# Redesigning a minibinder against a Bacteroidota sigma factor

The target is an ECF-subfamily RNA polymerase sigma-70 factor from Bacteroidota, or possibly one domain of it.

Target sequence: MKGDYRLLTDVELADMLNQGDNLAFEEIYRRYWAVLYNFARKMLQDNEQAKDIVQDTFTKLYAQIGVLDFQQIKLAPYLYTLVRNAVITLINRNKLKLNYIVSFKDYVNAGECVTDNQVLENEMQRQIDQEIASLPSRMREIFELSRKAHLSRKEIAETTQLSEETVKKQIYNALKILRSKLRAYFF

Starting minibinder: ELTDEDRKILRNILRKARVLYRVLGSDGDEDTLREILEDAKEAFSDQVGDGPDSLSEEEFVLAYFLLN

All structures and binding changes here are computed predictions, not experimental observations.

## Design 1: Lys16Ile and Ala17Glu

In the binder's first helix, Lys16 lies against the target's Met124, Phe186 and Phe187 and hydrogen-bonds to the Phe186 backbone. Its neighbor Ala17 only grazes Phe187.

With Lys16Ile and Ala17Glu, the binder is predicted to grip the target far worse than the baseline, our starting design. No reliable bound structure emerges. Isoleucine lacks lysine's reach and amino group, while glutamate puts charge near an aromatic ring, so either change could be responsible.

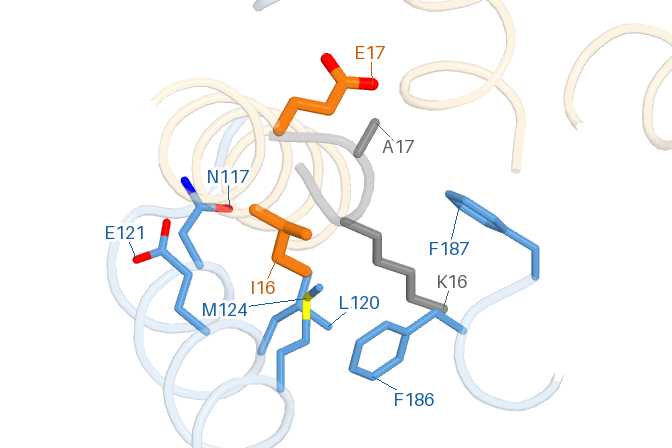
Lys16Ile and Ala17Glu near the target's Met124, Phe186 and Phe187, with old side chains gray, new ones orange and target residues blue. Each close-up shows one of several predicted models, with close polar atoms joined by dashes; the discussion ignores those that don't recur across predictions.

## Design 2: Val19Thr and Ile36Ala

Val19, in helix 1, rests on the target's Glu121 and Met124. Ile36, in helix 2, brushes the target's Phe187.

Together, Val19Thr and Ile36Ala leave the binder much weaker in the prediction, with no convincing placement. Threonine may make a greasy contact too polar, or alanine may hollow out the binder's own core.

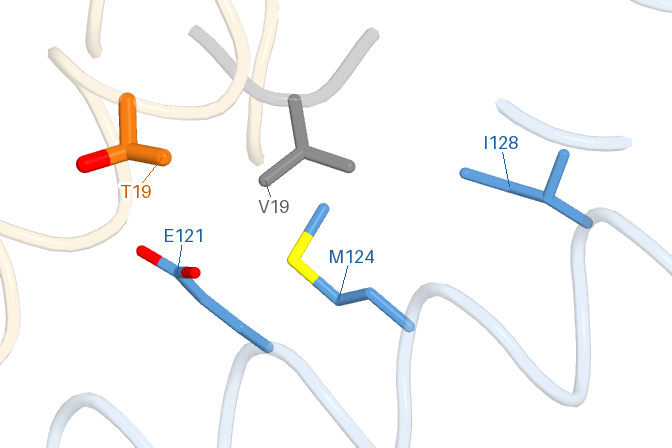
Val19Thr beside the target's Glu121, Met124 and Ile128.

## Design 3: Ser26Tyr

Ser26 sits in the loop after helix 1, against the target's Arg147.

The Ser26Tyr change sharply decreases the binder's predicted affinity, and the complex cannot be modelled with confidence. A large ring probably does not fit where the loop passes so close to the arginine.

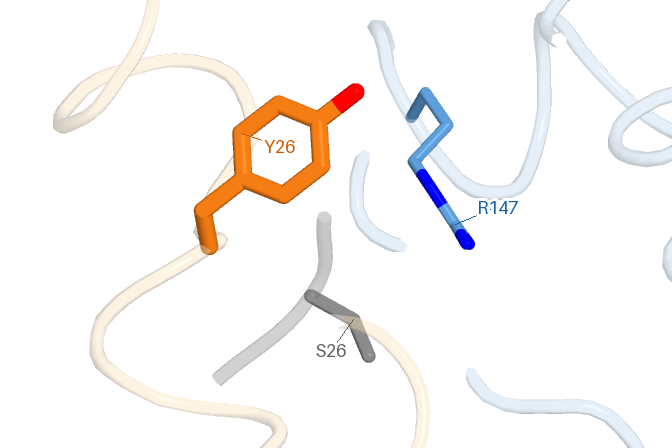
Ser26Tyr beside the target's Arg147.

## Design 4: Glu35Asn and Leu66Gln

Glu35, in helix 2, forms a salt bridge with the target's Arg179. Leu66, in helix 3, leans on the target's Ile101 and Lys105.

Think of this pair as an upgrade to predicted binding. It becomes the new baseline. Asn35 holds Arg179 through a hydrogen bond, while Gln66 stays against Lys105 and adds a backbone hydrogen bond with the target's Asn109. The binder also shifts, bringing its Glu1 onto the target's Tyr107 and its Leu24 onto Phe143. That reseating may explain the gain, but neither change can take sole credit.

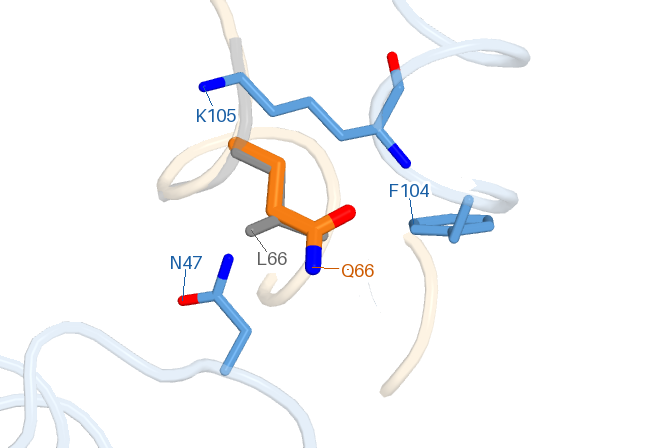
Leu66Gln with the target's Asn47, Phe104 and Lys105.

## Design 5: Arg7Ile and Gly25Tyr

Arg7, in helix 1, lies on the target's Tyr107 and hydrogen-bonds to its backbone. Gly25, in the following loop, makes a backbone hydrogen bond with the target's Arg147.

Grafting Arg7Ile and Gly25Tyr onto the baseline greatly loosens its predicted grip, leaving no trustworthy pose. Isoleucine cannot make arginine's side-chain hydrogen bond, and tyrosine may resist a turn that glycine takes easily. The two effects cannot be separated here.

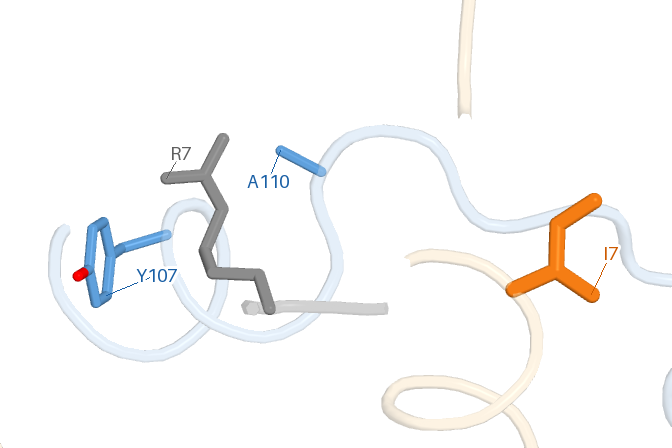
Arg7Ile near the target's Tyr107 and Ala110.

## Design 6: Asp39Asn

From helix 2, Asp39 forms salt bridges with the target's Arg179 and Arg183 and also touches Phe187.

The Asp39Asn variant's computed binding is far weaker than the baseline's, and its position on the target is uncertain. Asparagine is nearly the same shape as aspartate but neutral, which suggests that the negative charge between the two arginines is what matters.

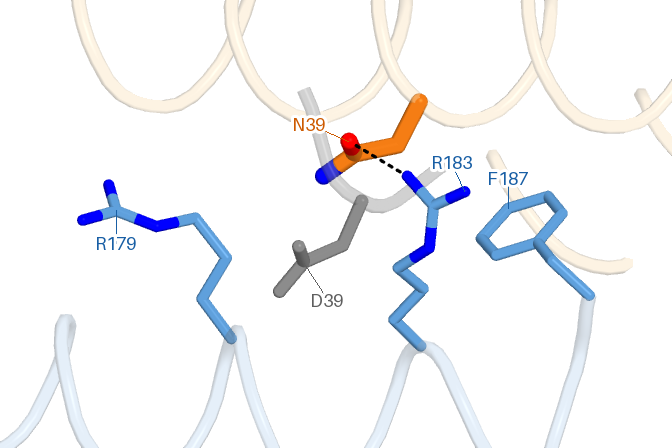
Asp39Asn with the target's Arg179, Arg183 and Phe187.

## Design 7: Ala63Ser

Ala63, in helix 3, nestles against the target's Phe104 and Val108.

With Ala63Ser, the binder is predicted to grip about as well as before, so the baseline stays. Serine keeps the Val108 contact and gives up Phe104. It seems small enough to fit, with no evident benefit from its hydroxyl.

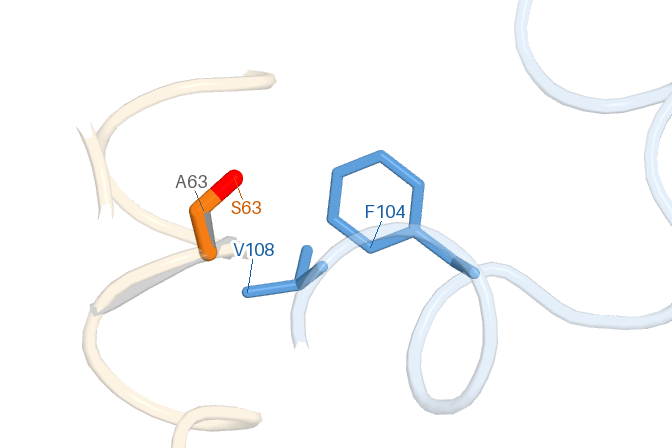
Ala63Ser beside the target's Phe104 and Val108.

## Design 8: Gln66Ile

The binder's Gln66 rests on the target's Lys105 and shares a backbone hydrogen bond with Asn109.

Gln66Ile leaves an about equally good binder in the model, and is not kept. Isoleucine only skims Lys105. The binder shifts, losing hydrogen bonds from its Arg7 and Arg11 to the target's Tyr107 and Val108 backbones. The contacts do not explain the even result, but glutamine appears dispensable here.

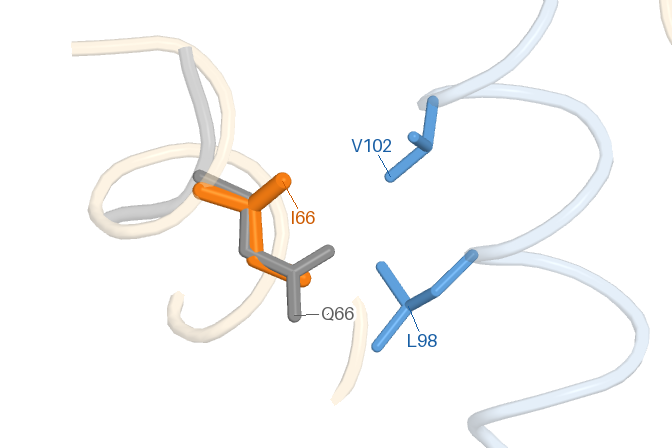
Gln66Ile with the target's Leu98 and Val102.

## Design 9: Leu24Lys

At the end of helix 1, Leu24 tucks among the target's Phe143, Leu178 and Leu182, and makes a backbone hydrogen bond with Arg147.

Within the binder, Leu24Lys causes a large drop in predicted affinity, and no dependable complex forms. Burying a positive charge in a hydrophobic pocket, close to an arginine, is probably too costly.

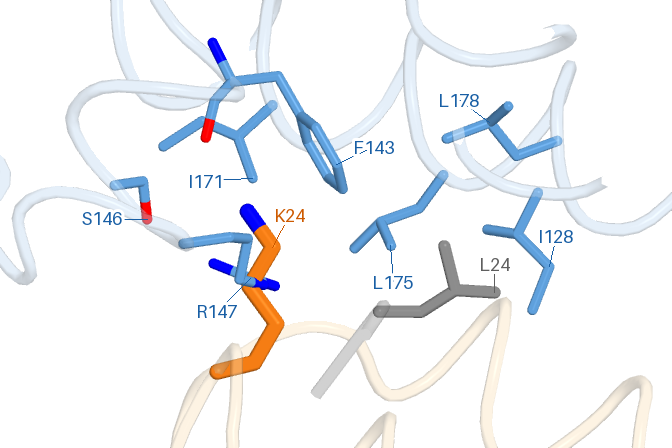
Leu24Lys among the target's Phe143, Arg147, Leu175 and Leu178.

## Design 10: Ala17Lys and Leu24Ile

Both changes fall in helix 1, where Ala17 grazes the target's Phe187 and Leu24 occupies the pocket of Phe143, Leu178 and Leu182.

Count this pair as a major downgrade to predicted binding, with no credible pose. Isoleucine branches closer to the backbone than leucine and may fit the pocket poorly. Alternatively, position 17 may not accept a long, charged residue, which would also fit design 1.

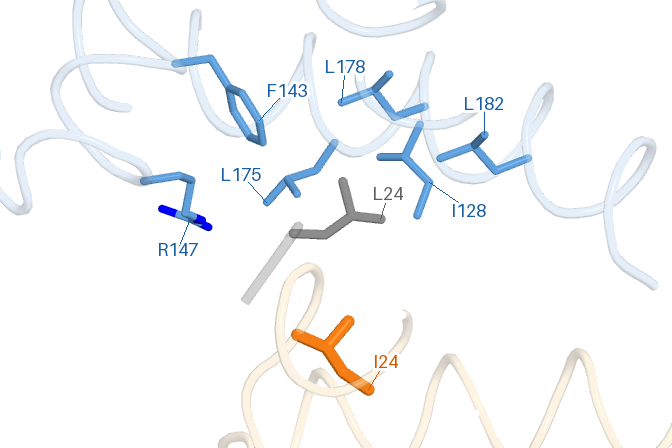
Leu24Ile among the target's Phe143, Leu178 and Leu182.

## Design 11: Leu20Ile

Leu20, in helix 1, sits against the target's Ile128, Leu182, Phe186 and Phe187.

Adding Leu20Ile to the baseline improves its predicted grip, and this design becomes the new baseline. Ile20 trades Phe186 for Met124 and keeps the other contacts. Although the binder's Asn68 loses a hydrogen bond to the target's Glu112, isoleucine's shape seems to suit this hydrophobic patch better.

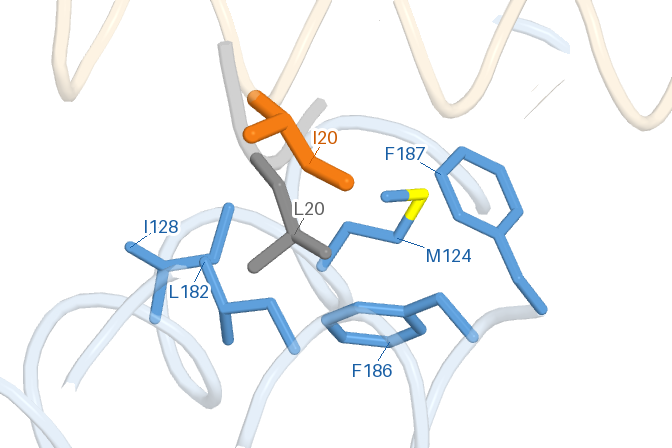
Leu20Ile with the target's Met124, Ile128, Leu182, Phe186 and Phe187.

## Design 12: Leu2Met and Tyr21Leu

Leu2, near the binder's N-terminus, makes a backbone hydrogen bond with the target's Tyr107. Tyr21, in helix 1, has no lasting contact with the target.

This variant's computed binding is on par with the baseline, which stays. Neither new residue settles on the target. The binder shifts and sheds several polar links, including its Arg7 hydrogen bond to Tyr107 and its Arg15 salt bridge to Glu112. These may be less important than they look.

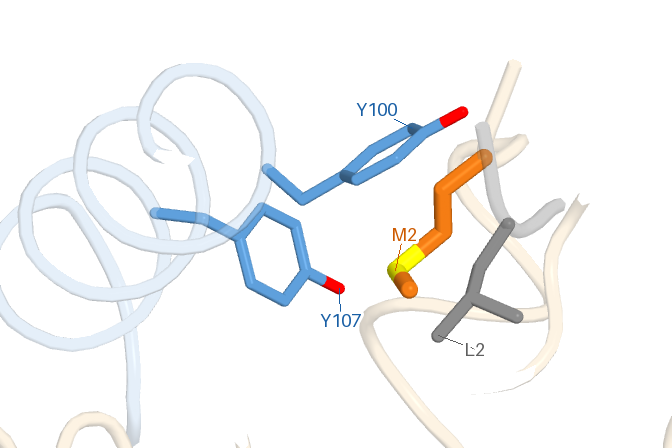
Leu2Met near the target's Tyr100 and Tyr107.

## Design 13: Ile13Leu

Ile13, in helix 1, makes only glancing contact with the target's Phe187.

With Ile13Leu, the binder is predicted to grip worse. Leucine meets Phe187 more fully, but the binder moves: its Glu1, Leu2 and Arg7 lose interactions with the target's Tyr107, while its Arg18 and Tyr21 reach Val108. A closer local contact may come at the expense of the overall fit.

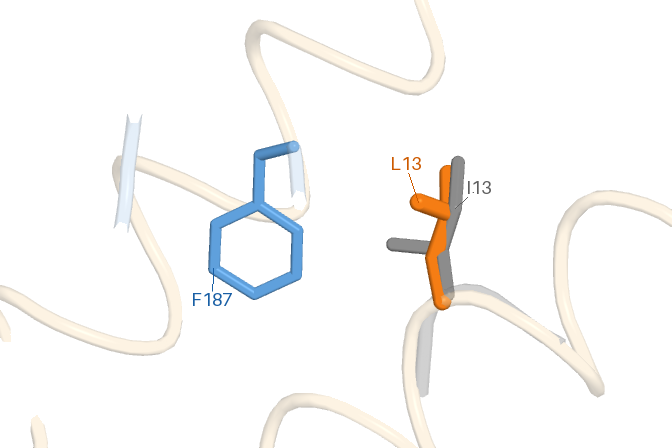
Ile13Leu beside the target's Phe187.

## Design 14: Asp4Glu

Asp4, at the start of helix 1, makes no consistent contact with the target.

Asp4Glu leaves the binder about equally strong in the prediction, and is not carried forward. Glutamate stays clear of the target too, so a longer side chain with the same charge probably has little to affect.

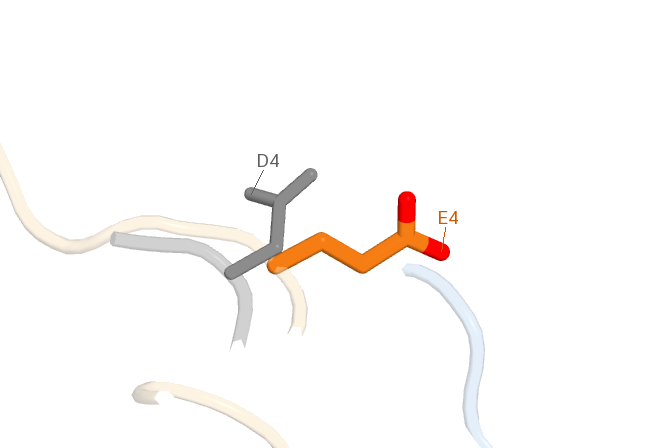
Asp4Glu, with no target residue close enough to draw.

## Design 15: Asp6Glu and Ser26Arg

Asp6, in helix 1, does not engage the target, while the loop residue Ser26 touches the target's Arg147.

These changes decrease the binder's predicted affinity. Glu6 remains out of contact, but Arg26 puts a positive charge against Arg147. The binder slides, gaining contacts around the target's Phe186 and losing the hydrogen bonds from its own Arg7 and Arg11. Bulk at position 26 is a likely problem, as with tyrosine, and repulsion may contribute, though Glu6 cannot be ruled out.

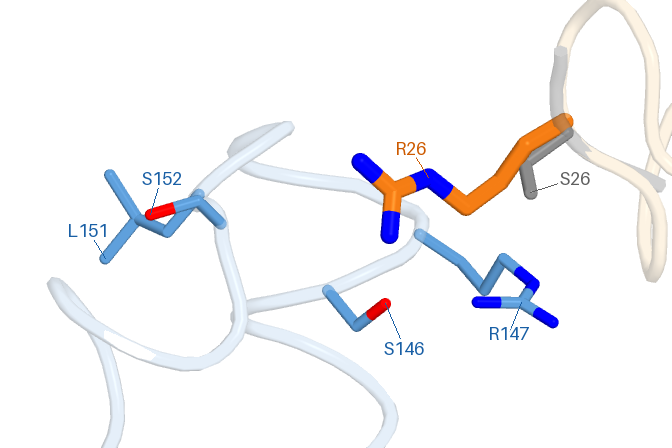
Ser26Arg near the target's Ser146, Arg147 and Leu151.

## Design 16: Ile13Leu and Phe65Asp

Ile13, in helix 1, brushes the target's Phe187, and Phe65, in helix 3, lies on the target's Ile88.

Think of this pair as a downgrade to predicted binding. Leu13 now meets the target's Phe186, Asp65 finds no stable partner, and the shifted binder again loses interactions with Tyr107. Aspartate is a poor match for isoleucine's greasy surface, but Ile13Leu alone already lowers predicted binding, so the cost of Phe65Asp is unclear.

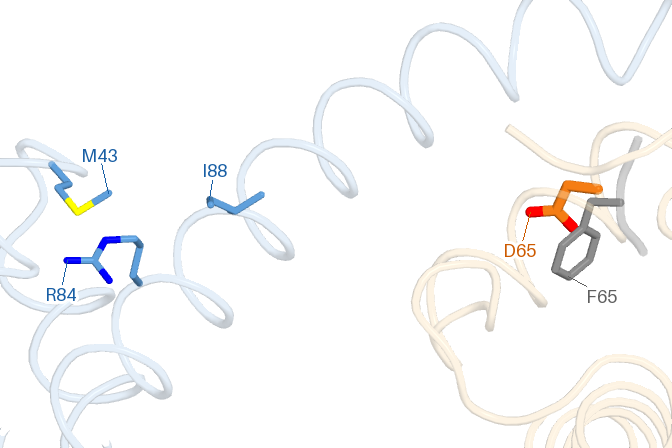
Phe65Asp with the target's Met43, Arg84 and Ile88.

## The final design

The best design overall is design 11, carrying Leu20Ile, Glu35Asn and Leu66Gln. Its interface is confidently modelled, and its predicted binding is far stronger than the starting binder's.

Final sequence: ELTDEDRKILRNILRKARVIYRVLGSDGDEDTLRNILEDAKEAFSDQVGDGPDSLSEEEFVLAYFQLN

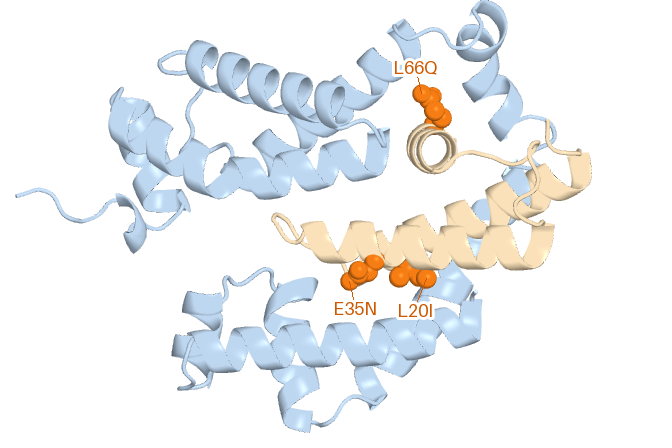
The final complex, with the target pale blue, the binder pale orange and the changed side chains as orange spheres.

## What this target wants

The predictions favor hydrophobic side chains from helix 1 on the target's Met124, Ile128, Phe143, Leu178, Leu182 and Phe187. Isoleucine beats leucine at binder position 20, while position 24 is best left as leucine and kept free of charge. The binder's Lys16, Ala17, Val19 and Ile36 are prudent to keep, although they were only changed in pairs.

Around that patch, the predictions favor a negative charge at binder position 39, facing the target's Arg179 and Arg183, whereas neutral asparagine serves at 35. The loop beside the target's Arg147 appears to need small residues, as in Gly25 and Ser26, so avoid bulk or positive charge there.

Toward the target's Phe104, Lys105 and Tyr107, the model is more forgiving, accepting alanine or serine at binder position 63 and glutamine or isoleucine at 66. Avoid leucine at binder position 13, where a fuller local contact comes with a shifted pose and weaker predicted binding.